The target was a carboxypeptidase-like regulatory domain-containing protein from Burkholderiales.

Target sequence: MNRNIVQGRVLDEAGKPVAGAYVTVQADEGQVQDIASITTSEGRFRLSLPRGGFSVFATTKTGMHGMIHLSEFNVERFSPIIHLHC

Starting minibinder sequence: SYYSKEEIYKLVKKKFGGDISKFEQARAHLDVLAKVVRKKEAERILDKSVKEAKERGLSANQFGNLVMREINQ

All structures and outcomes described here were predicted computationally, and none was verified by experiment.

## Step 1: K14E+V36K+F63L

In the starting binder, V36 on helix 2 grazed target H65, while K14 on helix 1 and F63 on helix 4 made no steady contact with the target. With all three mutated, the modelled interface improved, and the variant became the reference.

K36 lay against target C86 and hydrogen-bonded to its backbone, whereas E14 and L63 stayed out of contact. The pose also shifted, bringing binder E24 and Q25 onto target Y22 and drawing binder V32 off target T59. Lysine's reach and terminal amine plausibly suited this spot, but no mutation could be credited separately.

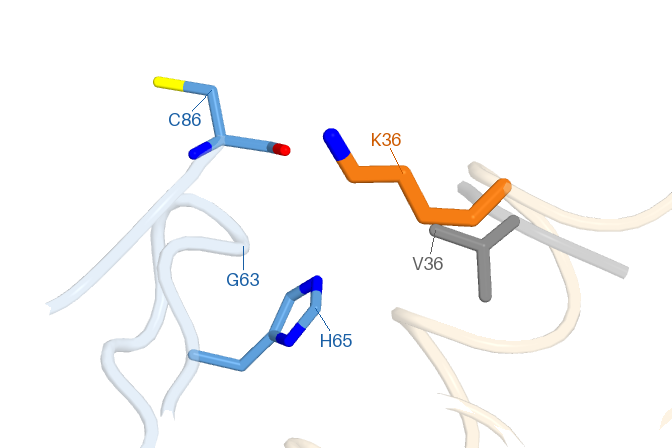
V36K, with the old side chain in gray, the new one in orange, and target G63, H65 and C86 in blue. Dashes in these pictures mark polar contacts in a single prediction; the text counts only contacts that most of the models share.

## Step 2: K35L+R56S+N65L

Binder K35 brushed target K61, T62 and G63, and R56 on helix 3 hydrogen-bonded to the target backbone at A27 and G30. N65 on helix 4 hydrogen-bonded to target T24, Q26 and the V25 backbone. The triple mutant scored far below the reference and could not be placed reliably. Removing these polar anchors was a likely cause, although their individual shares were unresolved.

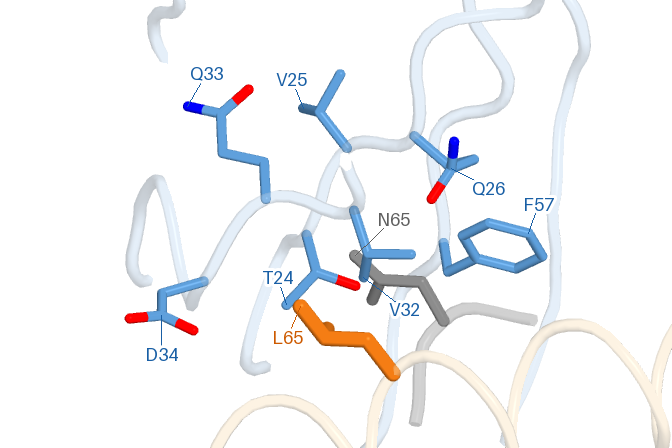
N65L among target residues including T24, V25, Q26 and F57.

## Step 3: A28G+K36Y+R56K

Binder A28 rested on target Y22, K36 held target C86, and R56 bridged the backbone of target A27 and G30. Mutating them together made the modelled interface deteriorate sharply, leaving the binding mode uncertain. Glycine may have loosened helix 2, and neither tyrosine nor lysine reproduces the hydrogen-bonding geometry of the residue it replaced.

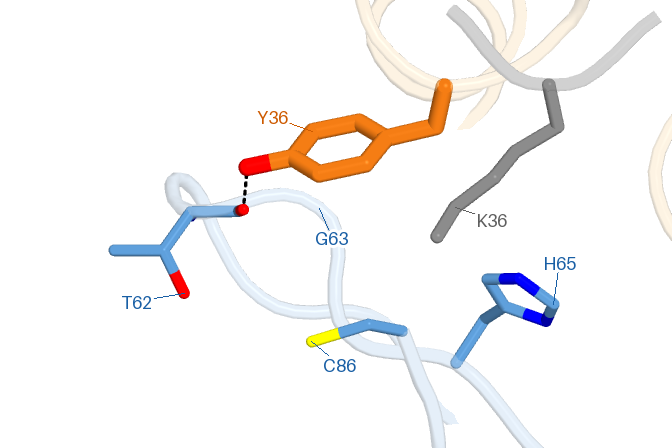
K36Y beside target T62, G63, H65 and C86.

## Step 4: M68T

M68, on binder helix 4, lay against the target's strand residues F57 and H65. The threonine variant scored below the reference, and no dependable pose emerged. A short, branched, polar side chain probably could not cover these rings as flexible methionine had.

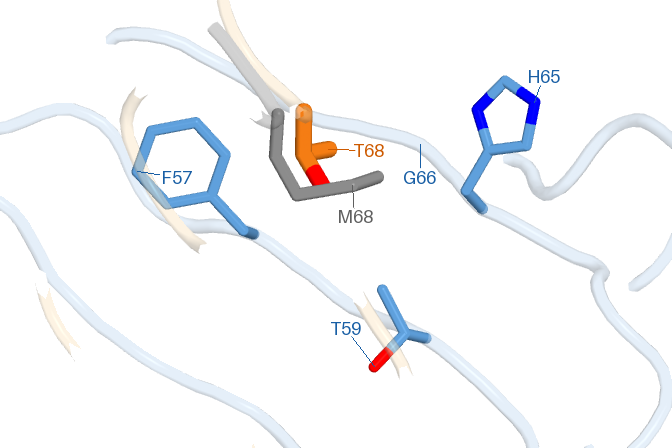
M68T with target F57, T59, H65 and G66.

## Step 5: S59I+Q62A+R69Y

In the binder loop before helix 4, S59 hydrogen-bonded to target D34. On that helix, Q62 contacted target Q26 and bonded to the target's V32 backbone, while R69 leaned on target F57. The combination scored well below the reference, with no trustworthy placement. Isoleucine and alanine cannot form side-chain hydrogen bonds, which offered one explanation, but the tyrosine may also have contributed.

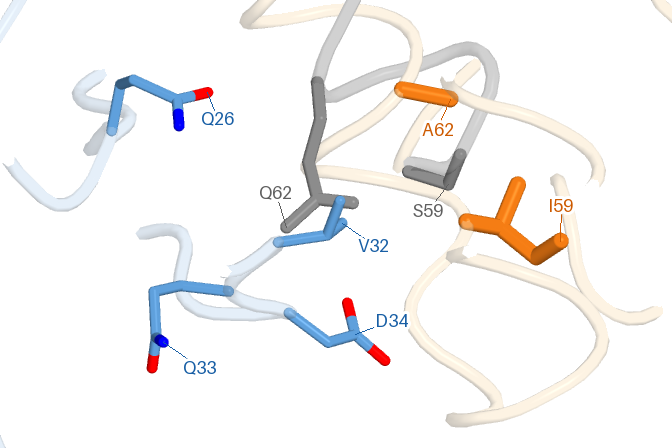
Q62A and S59I near target Q26, V32, Q33 and D34.

## Step 6: Q25H+N65V+N72I

Binder Q25 touched target Y22, T24 and A36, and N65 bonded to the target strand from T24 to Q26. Binder N72 hydrogen-bonded to target H65 and contacted G66 and M67 beside it. The modelled interface deteriorated severely, and the binder's position became unclear. Both asparagines had become branched hydrophobic residues, possibly leaving polar target groups without partners, though the histidine's effect could not be separated.

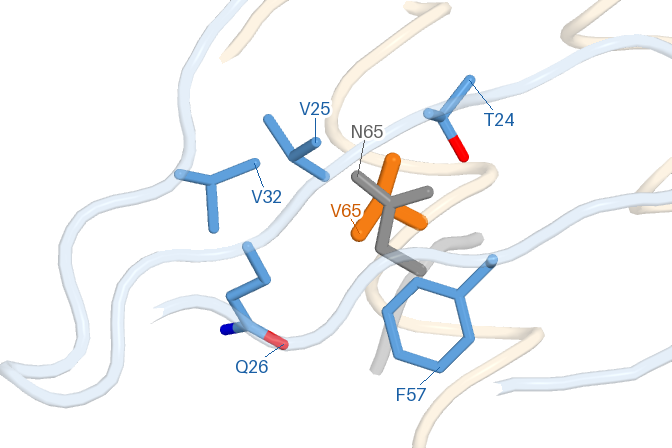
N65V facing target T24, V25, Q26, V32 and F57.

## Step 7: H29F

H29, on binder helix 2, sat against target T24 and T59 and hydrogen-bonded to the latter. Phenylalanine here scored below the reference. It found no steady partner, and binder A28 lost contact with target Y22. The target's threonine hydroxyls appeared to suit a polar ring better than a purely hydrophobic one.

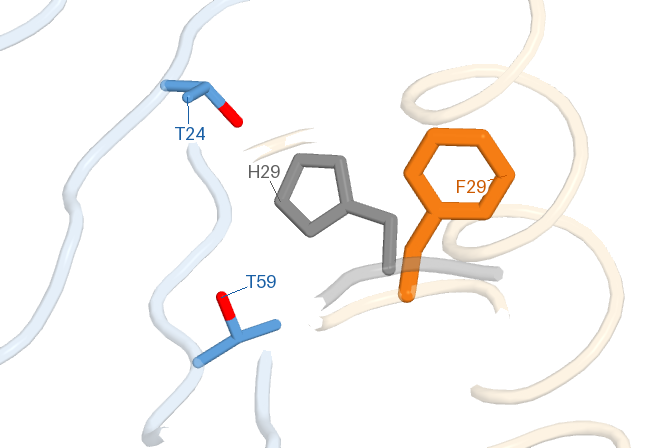
H29F next to target T24 and T59.

## Step 8: R56W+L58R+Q62R

These binder positions faced the target loop that follows A27. R56 bonded to the target's A27 and G30 backbone, L58 skimmed its Q26, G30 and Q31, and Q62 bonded to its V32 backbone. A large deterioration of the modelled interface followed, and the pose was unresolved. Bulkier side chains may have crowded the loop while disrupting its hydrogen bonds to the binder.

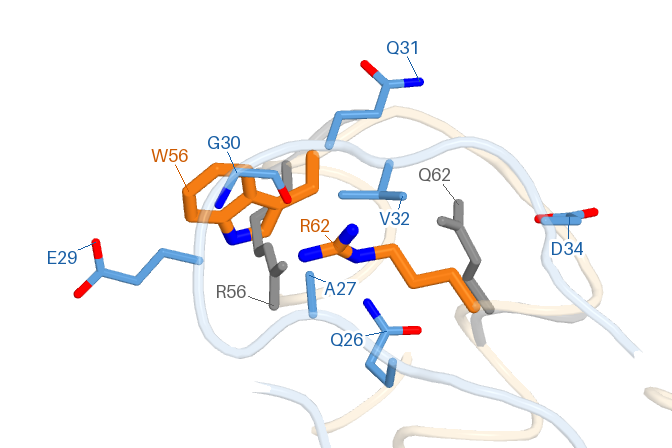
R56W and Q62R, overlaid on the earlier design's pose, with target residues including Q26, A27, G30 and V32.

## Step 9: N65E

Binder N65, which bonded to target T24, V25 and Q26 and touched target F57, was now mutated alone. The variant scored far below the reference and had no credible docking position. Asparagine both donates and accepts hydrogen bonds, whereas charged glutamate only accepts them. Its extra length and the cost of burying a charge may have compounded the mismatch.

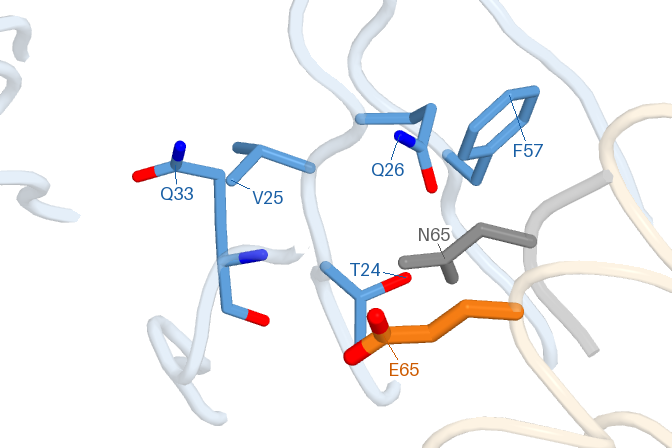
N65E alongside target T24, V25, Q26, Q33 and F57.

## Step 10: Q25T

Q25, on binder helix 2, extended over the target's strand residues Y22, T24 and A36. With threonine in its place, the modelled interface improved markedly, and Q25T was carried forward in the reference.

T25 kept the contacts with target Y22 and T24 but no longer reached A36. No new contact accounted for the gain. Possibly the compact side chain fitted this surface more neatly and had less flexibility to lose than glutamine.

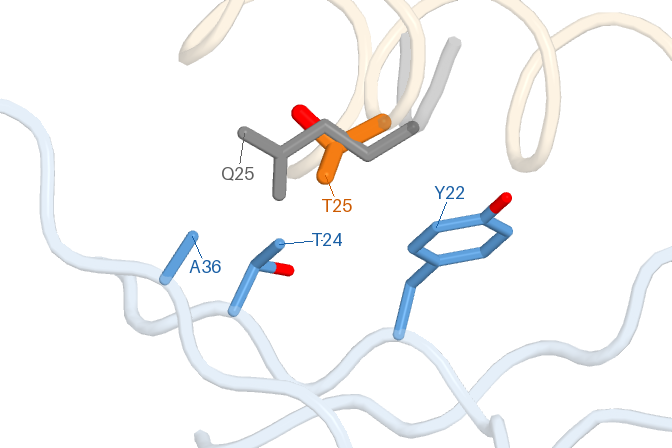
Q25T with target Y22, T24 and A36.

## Step 11: R69Y

In the new reference, binder R69 lay across target F57 and M67. Tyrosine, previously tried only in combination, scored far below the reference on its own. It touched the same residues, so the contacts did not explain the loss, although arginine's flexibility or charge may have mattered.

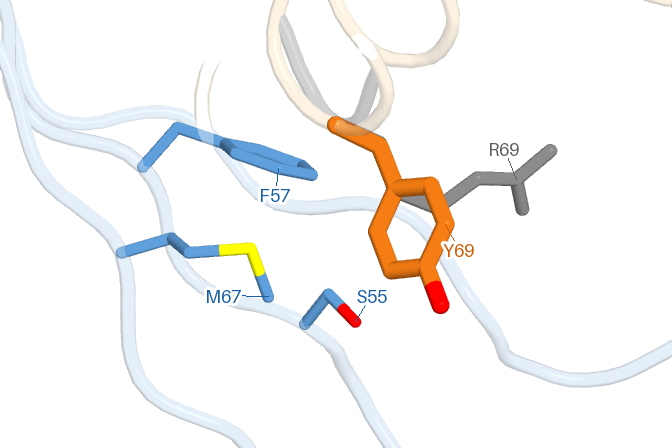
R69Y near target S55, F57 and M67.

## Step 12: V32S

The binder's V32, on helix 2, nestled against target G63 and H65. Serine caused the modelled interface to deteriorate greatly. It kept only a glancing contact with target H65, while the backbone of binder R56 gained a hydrogen bond to target Q31. Valine's nonpolar bulk presumably filled space over the target glycine that serine left open.

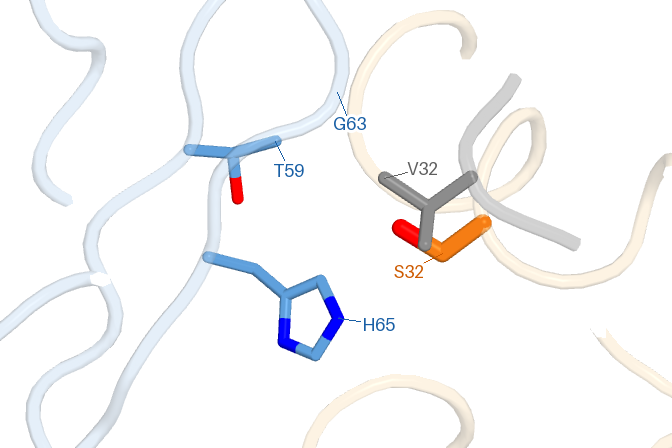
Binder V32S beside target T59, G63 and H65.

## Step 13: H29V+V50K+M68I

Binder H29 hydrogen-bonded to target T24 and T59, M68 covered target F57 and H65, and V50 on helix 3 had no steady target contact. This variant scored far below the reference, and its placement was doubtful. The result was consistent with the earlier losses on replacing binder H29 or M68, but an effect of V50K on the binder's fold could not be excluded.

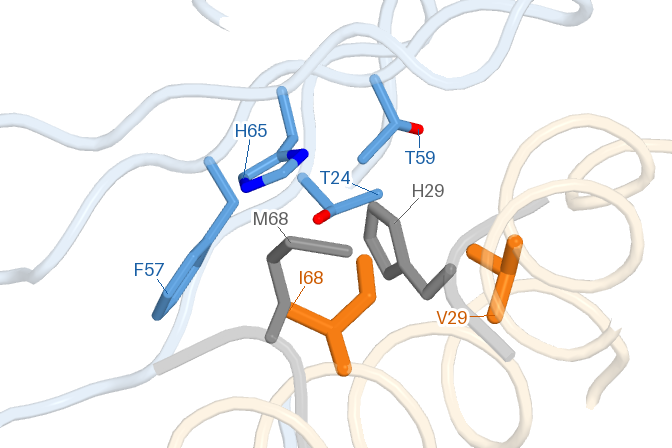
M68I and H29V with target T24, F57, T59 and H65.

## Step 14: R56H

The side chain of binder R56 reached the backbone of target A27 and G30. On mutation to histidine, the modelled interface deteriorated substantially. Those hydrogen bonds disappeared, and the H56 backbone bonded to target Q31 in place of binder G57. Binder Q62 also came away from target Q26. Histidine was probably too short to span the loop as arginine had.

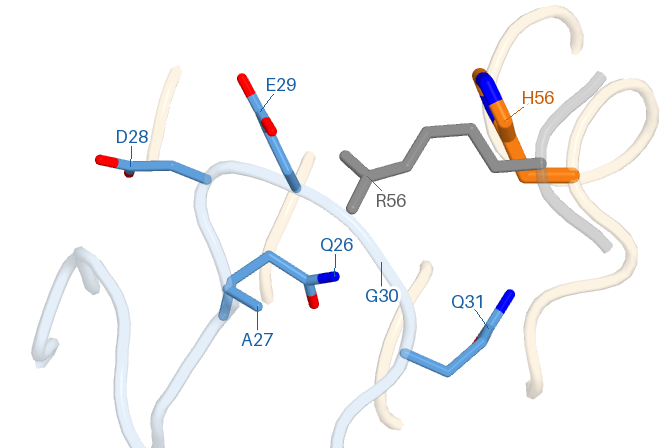
R56H along the target segment from Q26 to Q31.

## Step 15: A60V

A60, at the start of binder helix 4, had no steady contact with the target. The valine variant scored above the reference and replaced it. V60 was likewise out of contact, and binder H29 ceased to pack against target T24 while keeping its hydrogen bond. The contacts left the gain unexplained; a subtle adjustment within the binder was one possibility.

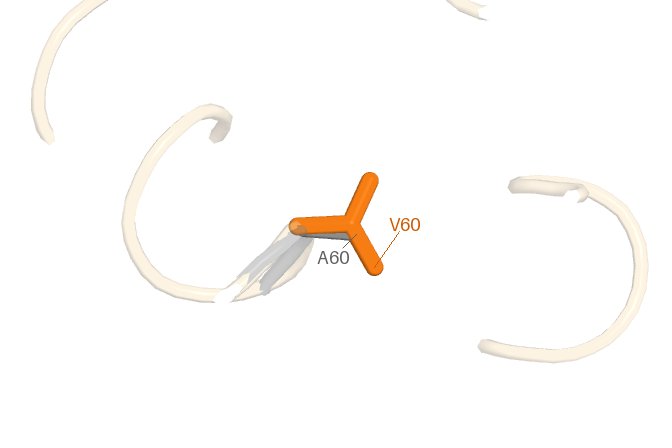
A60V, with no target residue near enough to be drawn.

## Step 16: Q62L

Binder Q62 rested against target Q26 and hydrogen-bonded to the backbone of target V32. Leucine scored well below the reference. It settled against target V32 and D34 without that bond, and binder S59 lost its own bond to target D34. Binder K36 and R56 also left target H65 and E29, respectively, although binder H29 regained its packing against target T24. Nonpolar contact seemed a poor substitute for the polar network along this loop.

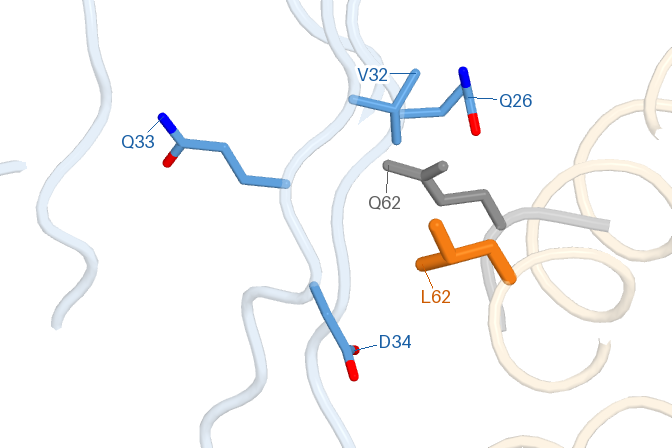
Q62L among target Q26, V32, Q33 and D34.

## Step 17: L58V

The binder loop residue L58 made only faint contact with target Q26, G30 and Q31. Shortening it to valine brought a steep deterioration of the modelled interface. V58 had no steady target contact, binder R56 and Q62 lost their packing against target E29 and Q26, and binder K36 shifted its packing from target H65 to G63. Leucine may therefore have served mainly to position its neighbours.

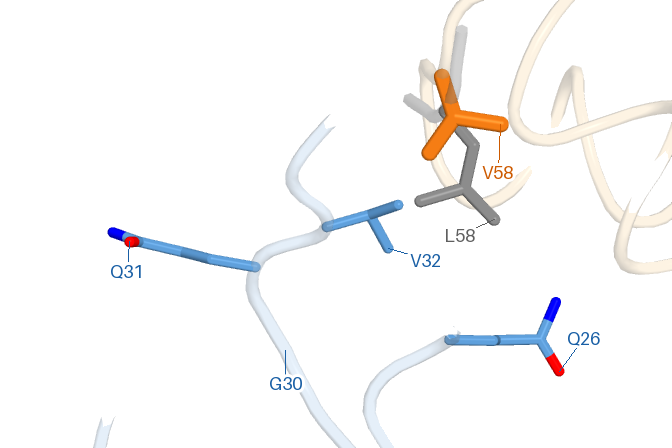
L58V near target Q26, G30, Q31 and V32.

## Step 18: E24W+N65Y+N72T

Binder E24 hydrogen-bonded to target Y22 and formed a salt bridge with target K61. Binder N65 bonded to target T24, V25 and Q26, and binder N72 to target H65. Together the mutations scored far below the reference, yielding no reliable arrangement of the complex. The lost charge pair, crowding by the large rings and threonine's shorter reach were all plausible contributors.

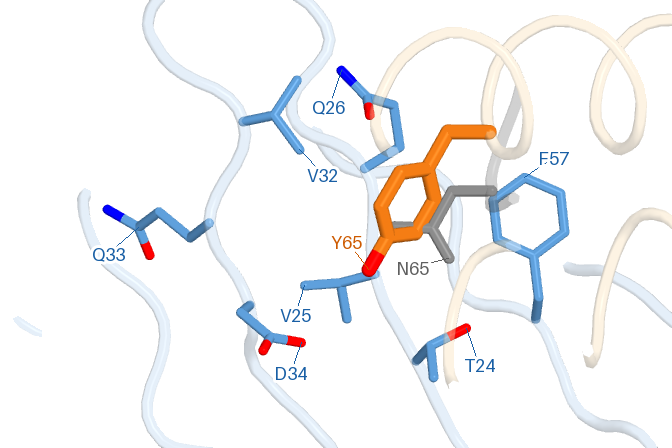
N65Y with target residues including T24, V25, Q26 and F57.

## Step 19: N65Q

This mutation kept the amide with which binder N65 engaged target T24, V25 and Q26, but lengthened the side chain by a methylene group. The modelled interface deteriorated sharply.

Q65 still bonded to target Q26 and the V25 backbone and touched target F57, but met target T24 without a hydrogen bond. Binder R56 and the Q62 backbone gained bonds to target Q26, while binder K36, R56 and Q62 lost packing against target H65, E29 and Q26, respectively. The site appeared to require asparagine's length as well as its chemistry.

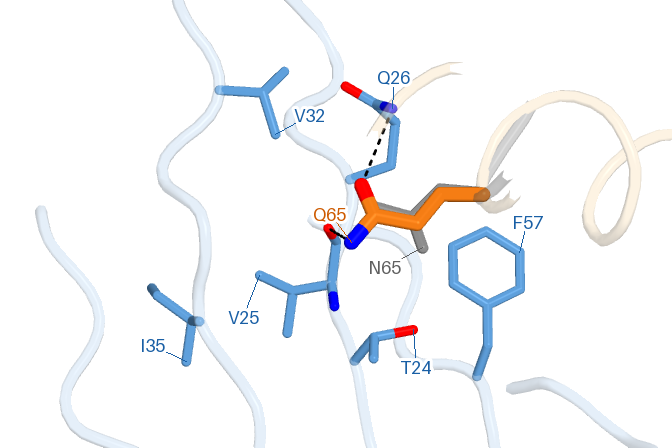
N65Q facing target residues including T24, V25, Q26 and F57.

## The final design and what the target favored

The best design was the reference established in step 15, carrying K14E+Q25T+V36K+A60V+F63L. It scored far above the starting binder, and its interface was predicted with confidence.

Final sequence: SYYSKEEIYKLVKEKFGGDISKFETARAHLDVLAKKVRKKEAERILDKSVKEAKERGLSVNQLGNLVMREINQ

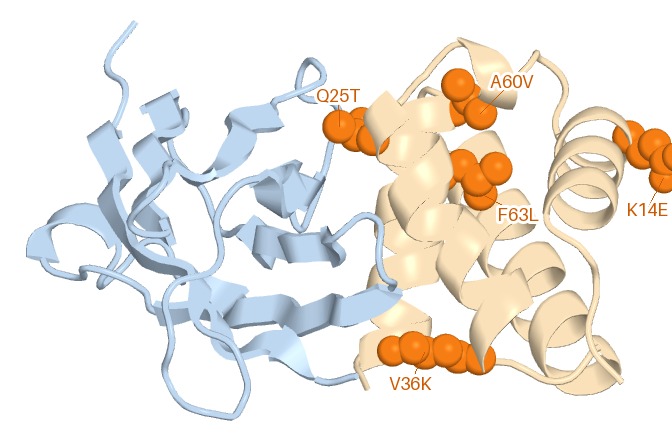
The final complex, with the target in pale blue, the binder in pale orange, and side chains that differ from the start as orange spheres.

The predictions favored a binder that laid helices 2 and 4 across the target's strands and held the adjoining loop through hydrogen bonds. On helix 4, the clearest preference was for asparagine at position 65, facing target T24, V25 and Q26: every variant that replaced it scored far lower, even with glutamine. Long, flexible M68 and R69 were preferred around target F57 over threonine and tyrosine, respectively. Binder N72 bonded to target H65, although it was never mutated alone.

On helix 2, the predictions favored compact T25 against target Y22 and T24, polar H29 between target T24 and T59, and nonpolar V32 over target G63 and H65. Charged binder residues flanked this patch, with E24 paired to target K61 and K36 reaching the backbone of target G63 and C86, though neither contribution was isolated.

Along the target loop, the preferred binder side chains were R56 and Q62, both long hydrogen-bond donors able to reach its backbone. Binder L58 apparently supported them, and binder S59 and N61 bonded to target D34. For predicted binding, the changes to avoid were replacing hydrogen-bonding residues with hydrophobic ones, lengthening N65, and shrinking the binder's V32, R56, L58 or M68.